# A helical minibinder against glutamyl-tRNA amidotransferase

The target was a glutamyl-tRNA amidotransferase sequence from Pseudomonadota, possibly a single domain of the protein. The site was mostly helical, with exposed hydrophobic side chains among charged and polar ones.

Target sequence: MTLLSQIQVHVKDAMKAGDKLRLSTLRMLVAAIKQKEIDTRTELSDDEAISIIEKQVQQRLESAEQYKAAGRDELFEKESQEAEILNTYLPEKMSEEEVAEMIEKIMSEIGEVTMQEMGNVMALLKNQAGSKIDMKLASQIVRDKIANQGN

Starting binder, 90 residues: SDEREIRRLRRRIRELRRELRRYDEEARELKRRMRRVRRRGEGEGARALEAFLYRAQLPAILQLVDLEIEIDDLEDRIEEIRRRRRRRRR

This is the structural model for those sequences.
């Protein structure tokens, strides 16, 4: 069963349960995934669907932050709840320690790593961890490790 | 009877699938228009028109989502009737 198919089942479940917020949230997610499928003329893989979900979560977290700063508590709560619903479909992210361990392993396999190899390291991380890795976090850890190697 | 109900549900599913194809074609036509706009220009007007077409595509896609939900529900009802029939025939 694909991730999209699982989400579609949950749309139906939310409708039957009368859970309006969950229904609205998941209905819009399915629409976003289908819109992307039309754009690419292909059925999206689970990883591609996860990328759309991550974008949806981030957009809502950013909106929630703005609403909180503006004192709009009801809107903050709505955006936060929608983000929580969407987040349940994302794989558990690797911890900072797990990311650092993977980076150490990759760098040791390459040998001497400089900023010239930064792209290669990041590509290998993405290939091994996929959507489970926070690439911004990983990038910072790689830079820190390169900087601390010394001459 | 169970047979008449299954036939009624299948007829309704066929109607919904025709509507689904219509909205699918509308969404695809809007995407084709978006691609043509992108090919013809890069200015602010072209970006605005493309953004408008993208937003117009969403209602059609939401109809697809709603129709798929209804079709799935009707298919579930048919299967429930068929399960009852199998139990009775034992």
């Amino acid at each position: 069963m694909t991730l999209l198919s699982q989400i579609q089942v949950h749309v139906k479940d939310a409708m039957k349960a009368g859970d309006k917020l969950r229904l609205s949230t998941l209905r819009m997610l399915v629409a976003a995934i289908k819109q992307k499928e039309i754009d690419t003329r292909t059925e999206l893989s689970d990883d591609e669907a996860i990328s759309i979900i991550e974008k949806q979560v981030q957009q809502r977290l950013e909106s929630a932050e703005q609403y909180k700063a503006a004192g709009r508590d009801e809107l903050f709560e709505k955006e936060s709840q929608e983000a929580e619903i969407l987040n349940t479909y994302l794989p558990e992210k690797m911890s900072e320690e797990e990311v650092a361990e993977m980076i150490e392993k990759i760098m040791s396999e390459i040998g001497e790593v400089t900023m010239q190899e930064m792209g290669n390291v990041m590509a290998l991380l993405k290939n091994q961890a996929g959507s489970k890795i926070d690439m911004k976090l990983a990038s910072q850890i790689v830079r820190d490790k390169i900087a601390n190697q010394g001459n | 009877s169970d047979e008449r109900e299954i036939r009624r549900l299948r007829r309704r599913i066929r109607e919904l699938r025709r509507e689904l194809r219509r909205y699918d074609e509308e969404a695809r036509e809007l995407k084709r228009r978006m691609r043509r706009v992108r090919r013809r220009g890069e200015g602010e007007g072209a970006r605005a028109l493309e953004a408008f077409l993208y937003r117009a595509q969403l209602p059609a896609i939401l109809q697809l989502v709603d129709l798929e939900i209804e079709i799935d529900d009707l298919e579930d009802r048919i299967e429930e009737i068929r399960r009852r029939r199998r139990r009775r025939r034992r």

The binder's second helix ran along the site from target Gln35 to Lys12, while its first helix lay over target Ile38, Asp39 and the loop residue Arg41. All structures and effects on binding were computational predictions, not measurements. Each mutant was made from, and compared with, the working design, meaning the best one so far.

## The ends of the interface

The first mutant changed aspartate 76 to asparagine, at a position that formed a salt bridge with target Lys12. The predicted change in binding was a large decrease, and the complex could not be modelled with confidence. Asparagine keeps the size of aspartate without its charge, so that charge was probably anchoring this end.

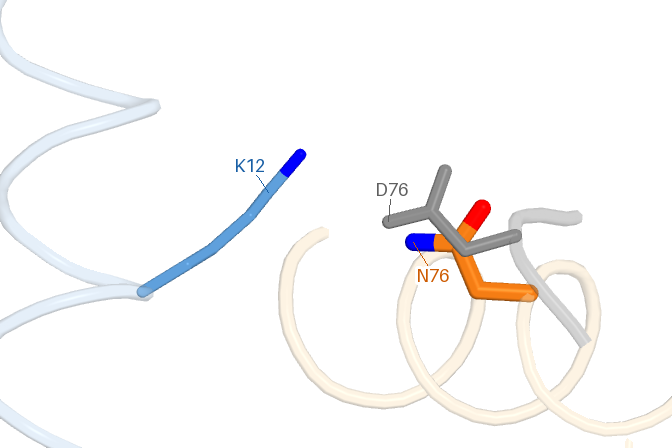
Aspartate 76 to asparagine beside target Lys12, with the old side chain gray, the new one orange and target residues blue. In every panel, a dashed line is a polar contact in that particular model; only those that persist from model to model count as bonds in the text.

At the other end, methionine 34, which had no steady target contact, was changed to lysine. Judged against the working design, the predicted effect on binding was an improvement. The lysine formed a salt bridge with target Asp39, while binder Gln57 gained a hydrogen bond to that aspartate and binder Ala27 settled against target Ile38. A positive charge near the exposed acid likely helped, and this mutant became the working design.

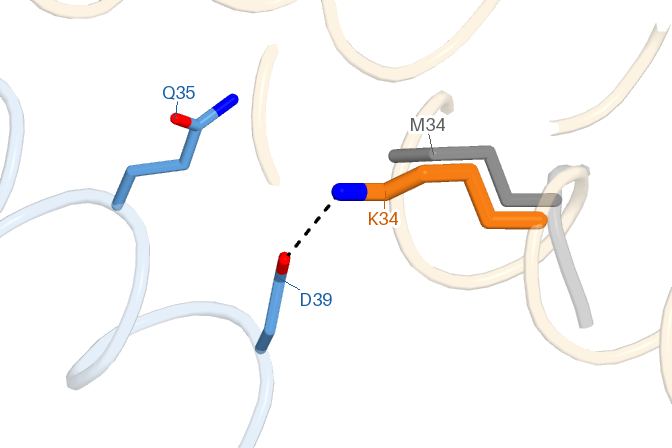
Methionine 34 to lysine, with target Gln35 and Asp39.

## The central face and its flanks

Next came alanine 27 to arginine, leucine 62 to glutamate and glutamate 68 to lysine. The alanine had touched target Ile38, the leucine had covered target Arg27, Met28 and Ala31, and the glutamate had paired with target Lys34. With these changes, predicted binding appeared greatly diminished, and no reliable pose emerged. Placing an acid on a hydrophobic patch and facing one lysine with another were both plausible causes.

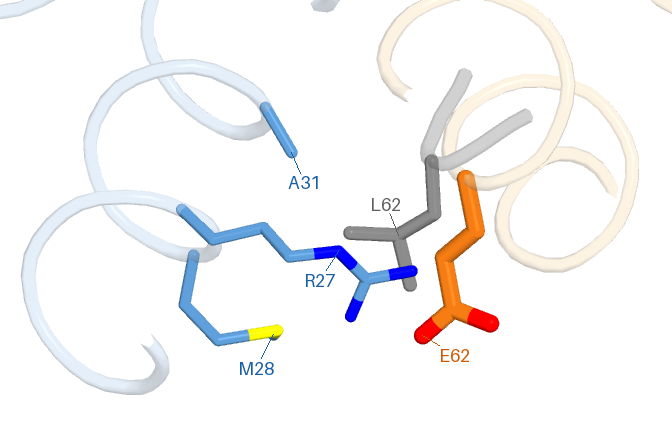
Leucine 62 to glutamate, laid onto the earlier design's pose, with target Arg27, Met28 and Ala31.

Another mutant combined leucine 64 to isoleucine, isoleucine 69 to arginine and aspartate 76 to asparagine. The original residues had, respectively, grazed target Ile38, packed against target Val11 and Met15, and paired with target Lys12. Predicted binding showed a large decrease, again without a dependable pose. Asn76 alone had done as much earlier, so little could be inferred about the other changes.

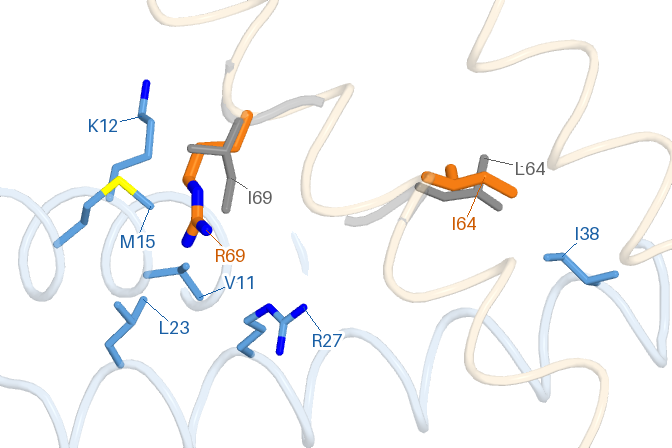
Isoleucine 69 to arginine and leucine 64 to isoleucine, laid onto the earlier design's pose, with target Val11, Lys12, Met15, Leu23, Arg27 and Ile38.

Lysine 31 to alanine was then tried with aspartate 72 to alanine and aspartate 73 to tryptophan. Binder Lys31 had lain against target Asp39, close to the like-charged Arg41. Binder Asp72 had paired with target Lys12, and Asp73 had no steady partner. The predicted effect was a large improvement.

Binder Ala31 fitted against target Ile38 and Asp39, and binder Arg35 hydrogen-bonded to the Asp39 backbone. Binder Trp73 covered target Met15 and Lys16, while Ala72 only brushed target Lys12. Reduced repulsion and added hydrophobic cover may both have contributed. All three changes entered the working design.

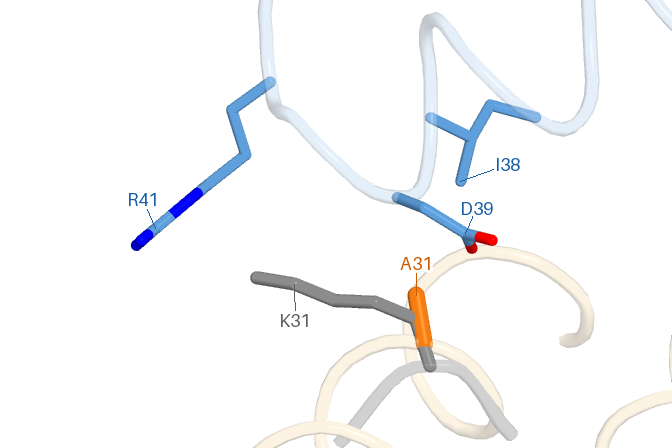
Lysine 31 to alanine, with target Ile38, Asp39 and Arg41.

The next changes were lysine 34 to glutamate, leucine 62 to methionine and aspartate 66 to valine. The lysine had paired with target Asp39, the leucine had covered the patch around target Met28, and the aspartate had paired with target Arg27. In their presence, modelled binding appeared much diminished. Binder Glu34 faced a like charge, Met62 retained only target Met28, and Val66 scarcely reached target Arg27. Poorer charge matching and thinner packing were both likely costs.

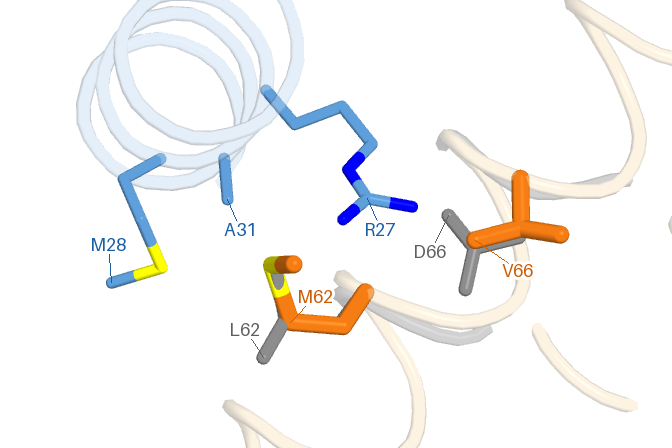
Leucine 62 to methionine and aspartate 66 to valine, with target Arg27, Met28 and Ala31.

Leucine 62 to alanine, on that same patch, was paired with tryptophan 73 to tyrosine, over target Met15 and Lys16. The computed change in binding was a decrease. Binder Ala62 made no steady contact, and Tyr73 kept only target Met15. The smaller side chains presumably buried less of the target's surface.

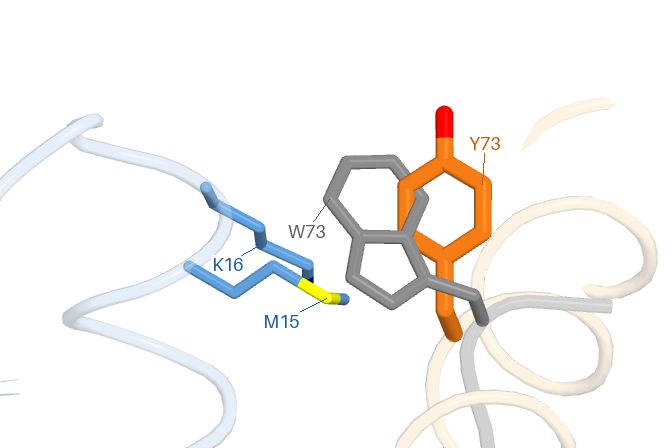
Tryptophan 73 to tyrosine, with target Met15 and Lys16.

The following mutant carried glutamine 57 to arginine, leucine 62 to arginine and aspartate 66 to glutamate. The glutamine had hydrogen-bonded to target Gln35 and Asp39, and the other two had both contacted target Arg27. Against the working design, the predicted effect was a large reduction, with no trustworthy pose. Binder Arg62 would have put a positive charge beside target Arg27, a plausible but unisolated cause.

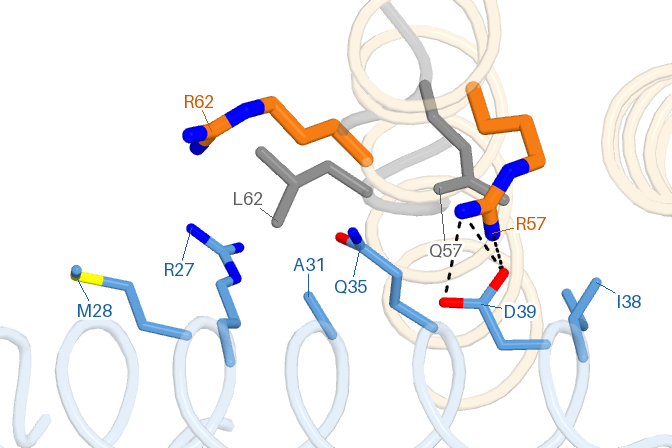
Glutamine 57 to arginine and leucine 62 to arginine, with target Arg27, Met28, Ala31, Gln35, Ile38 and Asp39.

## Around target Ile38 and Asp39

Binder alanine 31, which rested on target Ile38 and Asp39, was changed to arginine. Predicted binding appeared diminished. The arginine hydrogen-bonded to the Asp39 backbone, but binder Arg35 lost its own bond there, and the new charge sat near target Arg41. This resembled the original lysine and suggested that a long basic residue suited the position poorly.

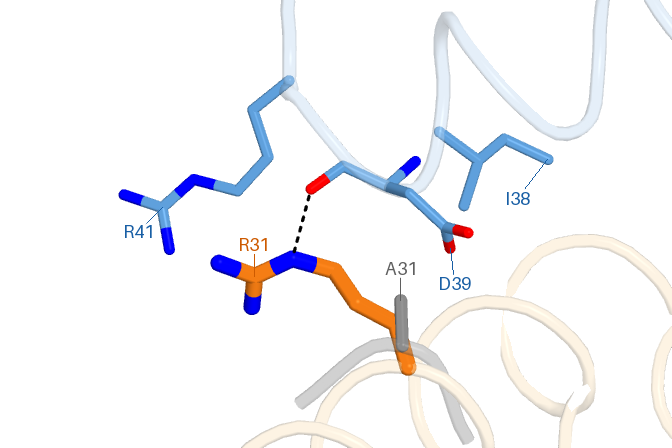
Binder alanine 31 to arginine, with target Ile38, Asp39 and Arg41.

Alanine 27 to leucine came with arginine 28 to tyrosine. The alanine had grazed target Ile38, and the arginine had packed against it. The predicted result was a decrease in binding. Binder Leu27 took up Ile38 and Tyr28 lay on target Arg41, but binder Ala31 lost target Asp39 and binder Leu62 lost target Ala31. The added bulk may have shifted the binder.

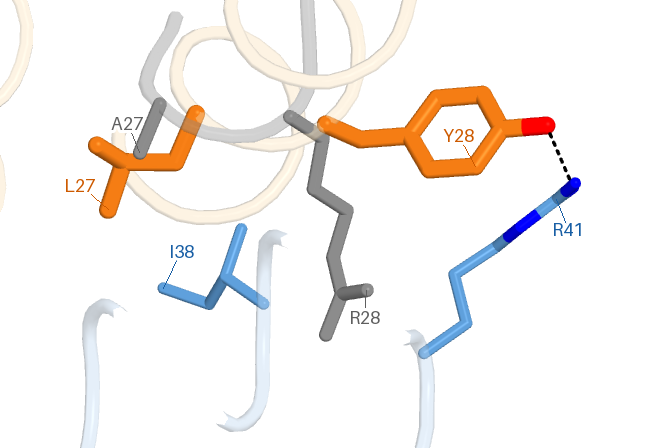
Binder arginine 28 to tyrosine and alanine 27 to leucine, with target Ile38 and Arg41.

Binder lysine 34, the salt-bridge partner of target Asp39, was changed to alanine. The predicted effect on binding was neutral, and the lysine was kept. The alanine made no steady contact, but binder Arg35 and Arg38 both paired with Asp39. These neighbours apparently compensated, making the lysine dispensable in this background.

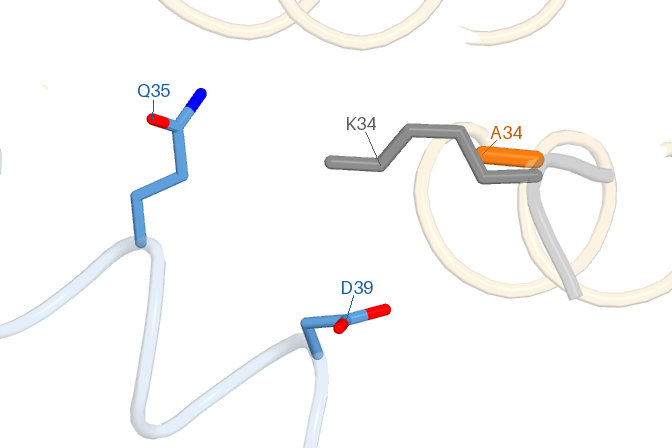
Binder lysine 34 to alanine, with target Gln35 and Asp39.

## Along the second helix

Aspartate 24 to leucine was combined with isoleucine 61 to valine and tryptophan 73 to tyrosine. These positions had, respectively, brushed target Ile38, packed against target Ala31 and Gln35, and covered target Met15 and Lys16. Modelled binding appeared essentially unaffected, and the working design stood. Binder Leu24 packed against Ile38, while Val61 and Tyr73 kept their predecessors' partners. The smaller residues seemed tolerable, although the leucine could have masked a cost.

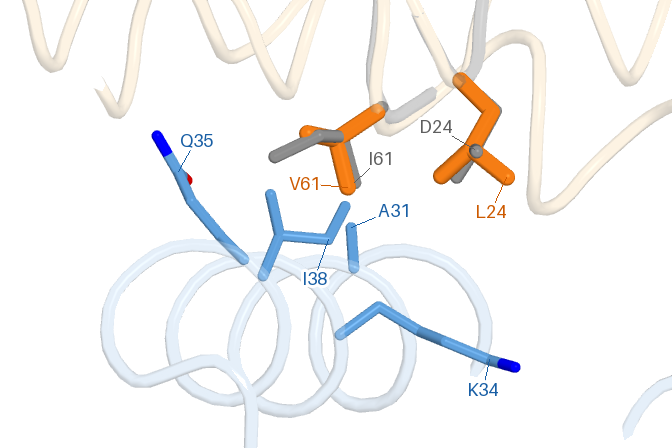
Isoleucine 61 to valine and aspartate 24 to leucine, with target Ala31, Lys34, Gln35 and Ile38.

Valine 65 to methionine and aspartate 66 to glutamine were also tried with tryptophan 73 to tyrosine. The valine had sat on target Arg27, Val30 and Ala31, the aspartate had paired with Arg27, and the tryptophan had covered target Met15 and Lys16. Predicted binding showed a large decrease.

Binder Met65 additionally reached target Lys34, but Gln66 hardly touched target Arg27 and Tyr73 lost steady contact. Binder Glu68 and Ile69 also let go of target Gln8 and Val11, respectively. The missing salt bridge, crowding by methionine, or both may have loosened the helix.

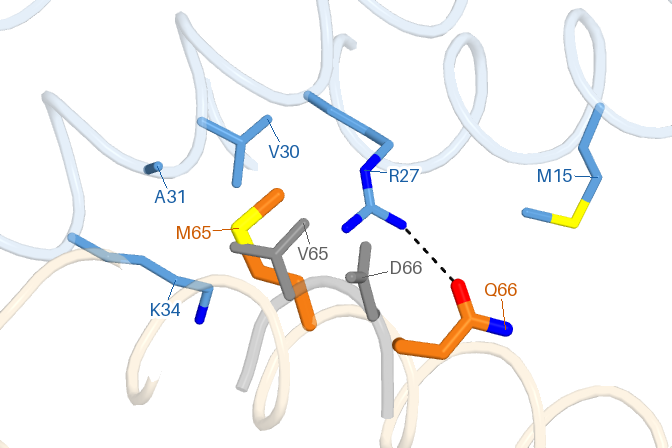
Valine 65 to methionine and aspartate 66 to glutamine, with target Met15, Arg27, Val30, Ala31 and Lys34.

Tyrosine 54, which packed against target Gln35 and made a backbone hydrogen bond with it, was changed to methionine. The computed effect was neutral, so the tyrosine stayed. Methionine preserved both interactions, suggesting that they did not require an aromatic ring.

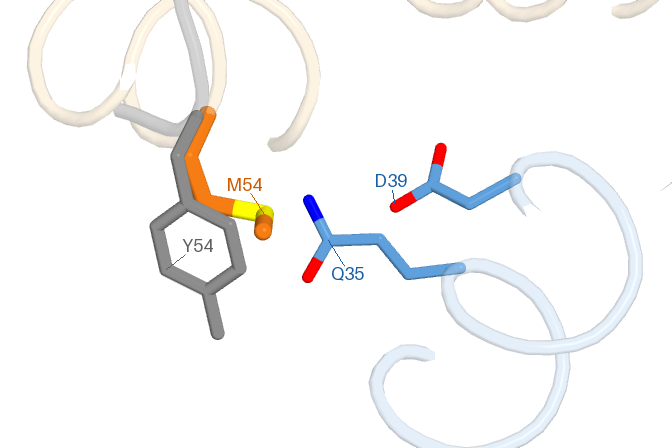
Tyrosine 54 to methionine, with target Gln35 and Asp39.

Glutamine 57 to methionine was paired with glutamate 68 to aspartate. The glutamine had hydrogen-bonded to target Gln35 and Asp39, and the glutamate had engaged target Gln8 and Lys34. Predicted binding appeared about unchanged, and neither change was kept. Binder Met57 packed against target Gln35, Ile38 and Asp39, while the shorter Asp68 only grazed target Lys34. New packing may have offset the lost polar bonds.

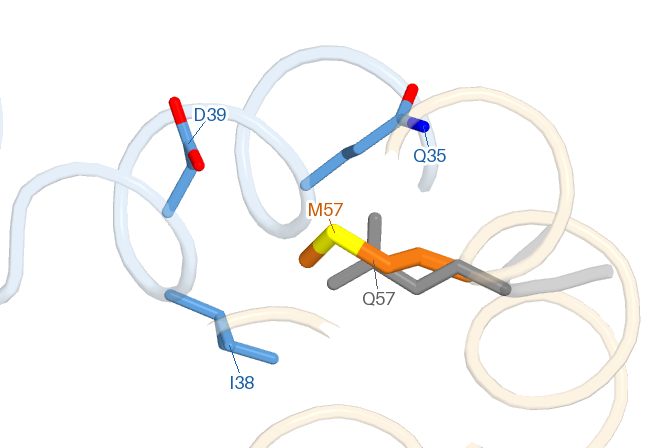
Glutamine 57 to methionine, with target Gln35, Ile38 and Asp39.

Tyrosine 54 to histidine was combined with isoleucine 69 to alanine. The tyrosine had lain on target Gln35, and the isoleucine on target Val11 and Met15. The predicted change in binding was an increase. Binder His54 added a side-chain hydrogen bond to Gln35, and Ala69 packed against target Lys12 and Met15. The new bond or a closer approach of the helix could have been responsible, and both changes were kept.

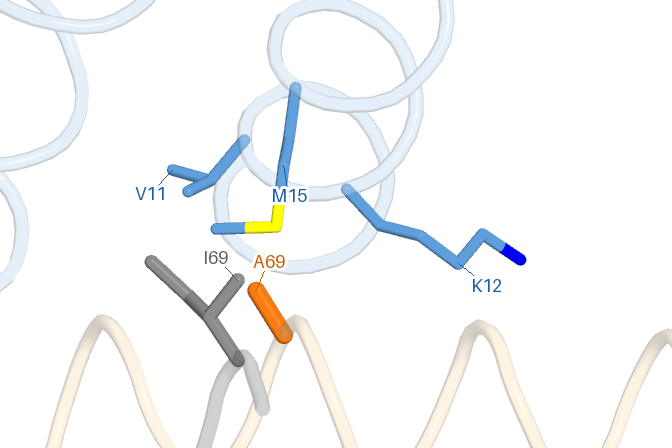
Isoleucine 69 to alanine, with target Val11, Lys12 and Met15.

## The whole interface

This mutant was the best overall, with a confidently modelled interface and predicted binding far better than at the start. It carried binder Ala31, Lys34, His54, Ala69, Ala72 and Trp73.

Final sequence: SDEREIRRLRRRIRELRRELRRYDEEARELARRKRRVRRRGEGEGARALEAFLHRAQLPAILQLVDLEAEIAWLEDRIEEIRRRRRRRRR

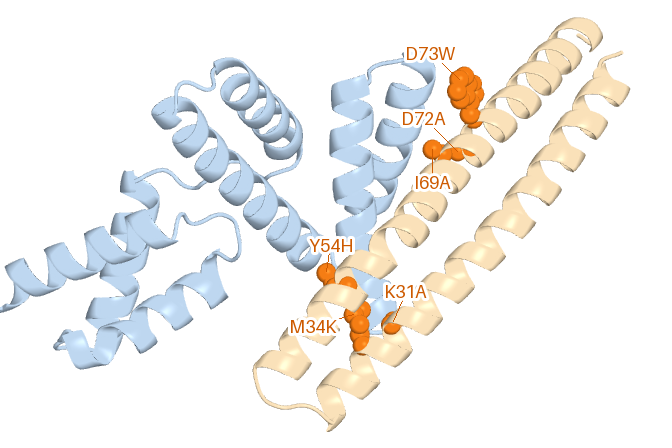
The final complex, with the target pale blue, the binder pale orange and side chains that differ from the start as orange spheres.

The predictions favored a hydrophobic centre, with binder Ile61, Leu62 and Val65 covering the target surface around Met28, Val30 and Ala31. Around it they favored acids facing the target's basic residues, most clearly binder Asp76 at target Lys12 and probably binder Asp66 at target Arg27. Small residues at binder positions 69 and 72 and an aromatic one at 73 suited the region of target Met15.

At the other end, they favored a small residue at binder position 31, a basic partner for target Asp39, and side chains at binder positions 54 and 57 able to pack against or hydrogen-bond to target Gln35. They argued against neutralizing binder Asp76 or placing a long basic residue at binder position 31. On the weaker evidence of combined changes, they also disfavored replacing binder Leu62 or Asp66, adding bulk at binder positions 27 and 28, and putting like charges opposite target Lys34 or Asp39.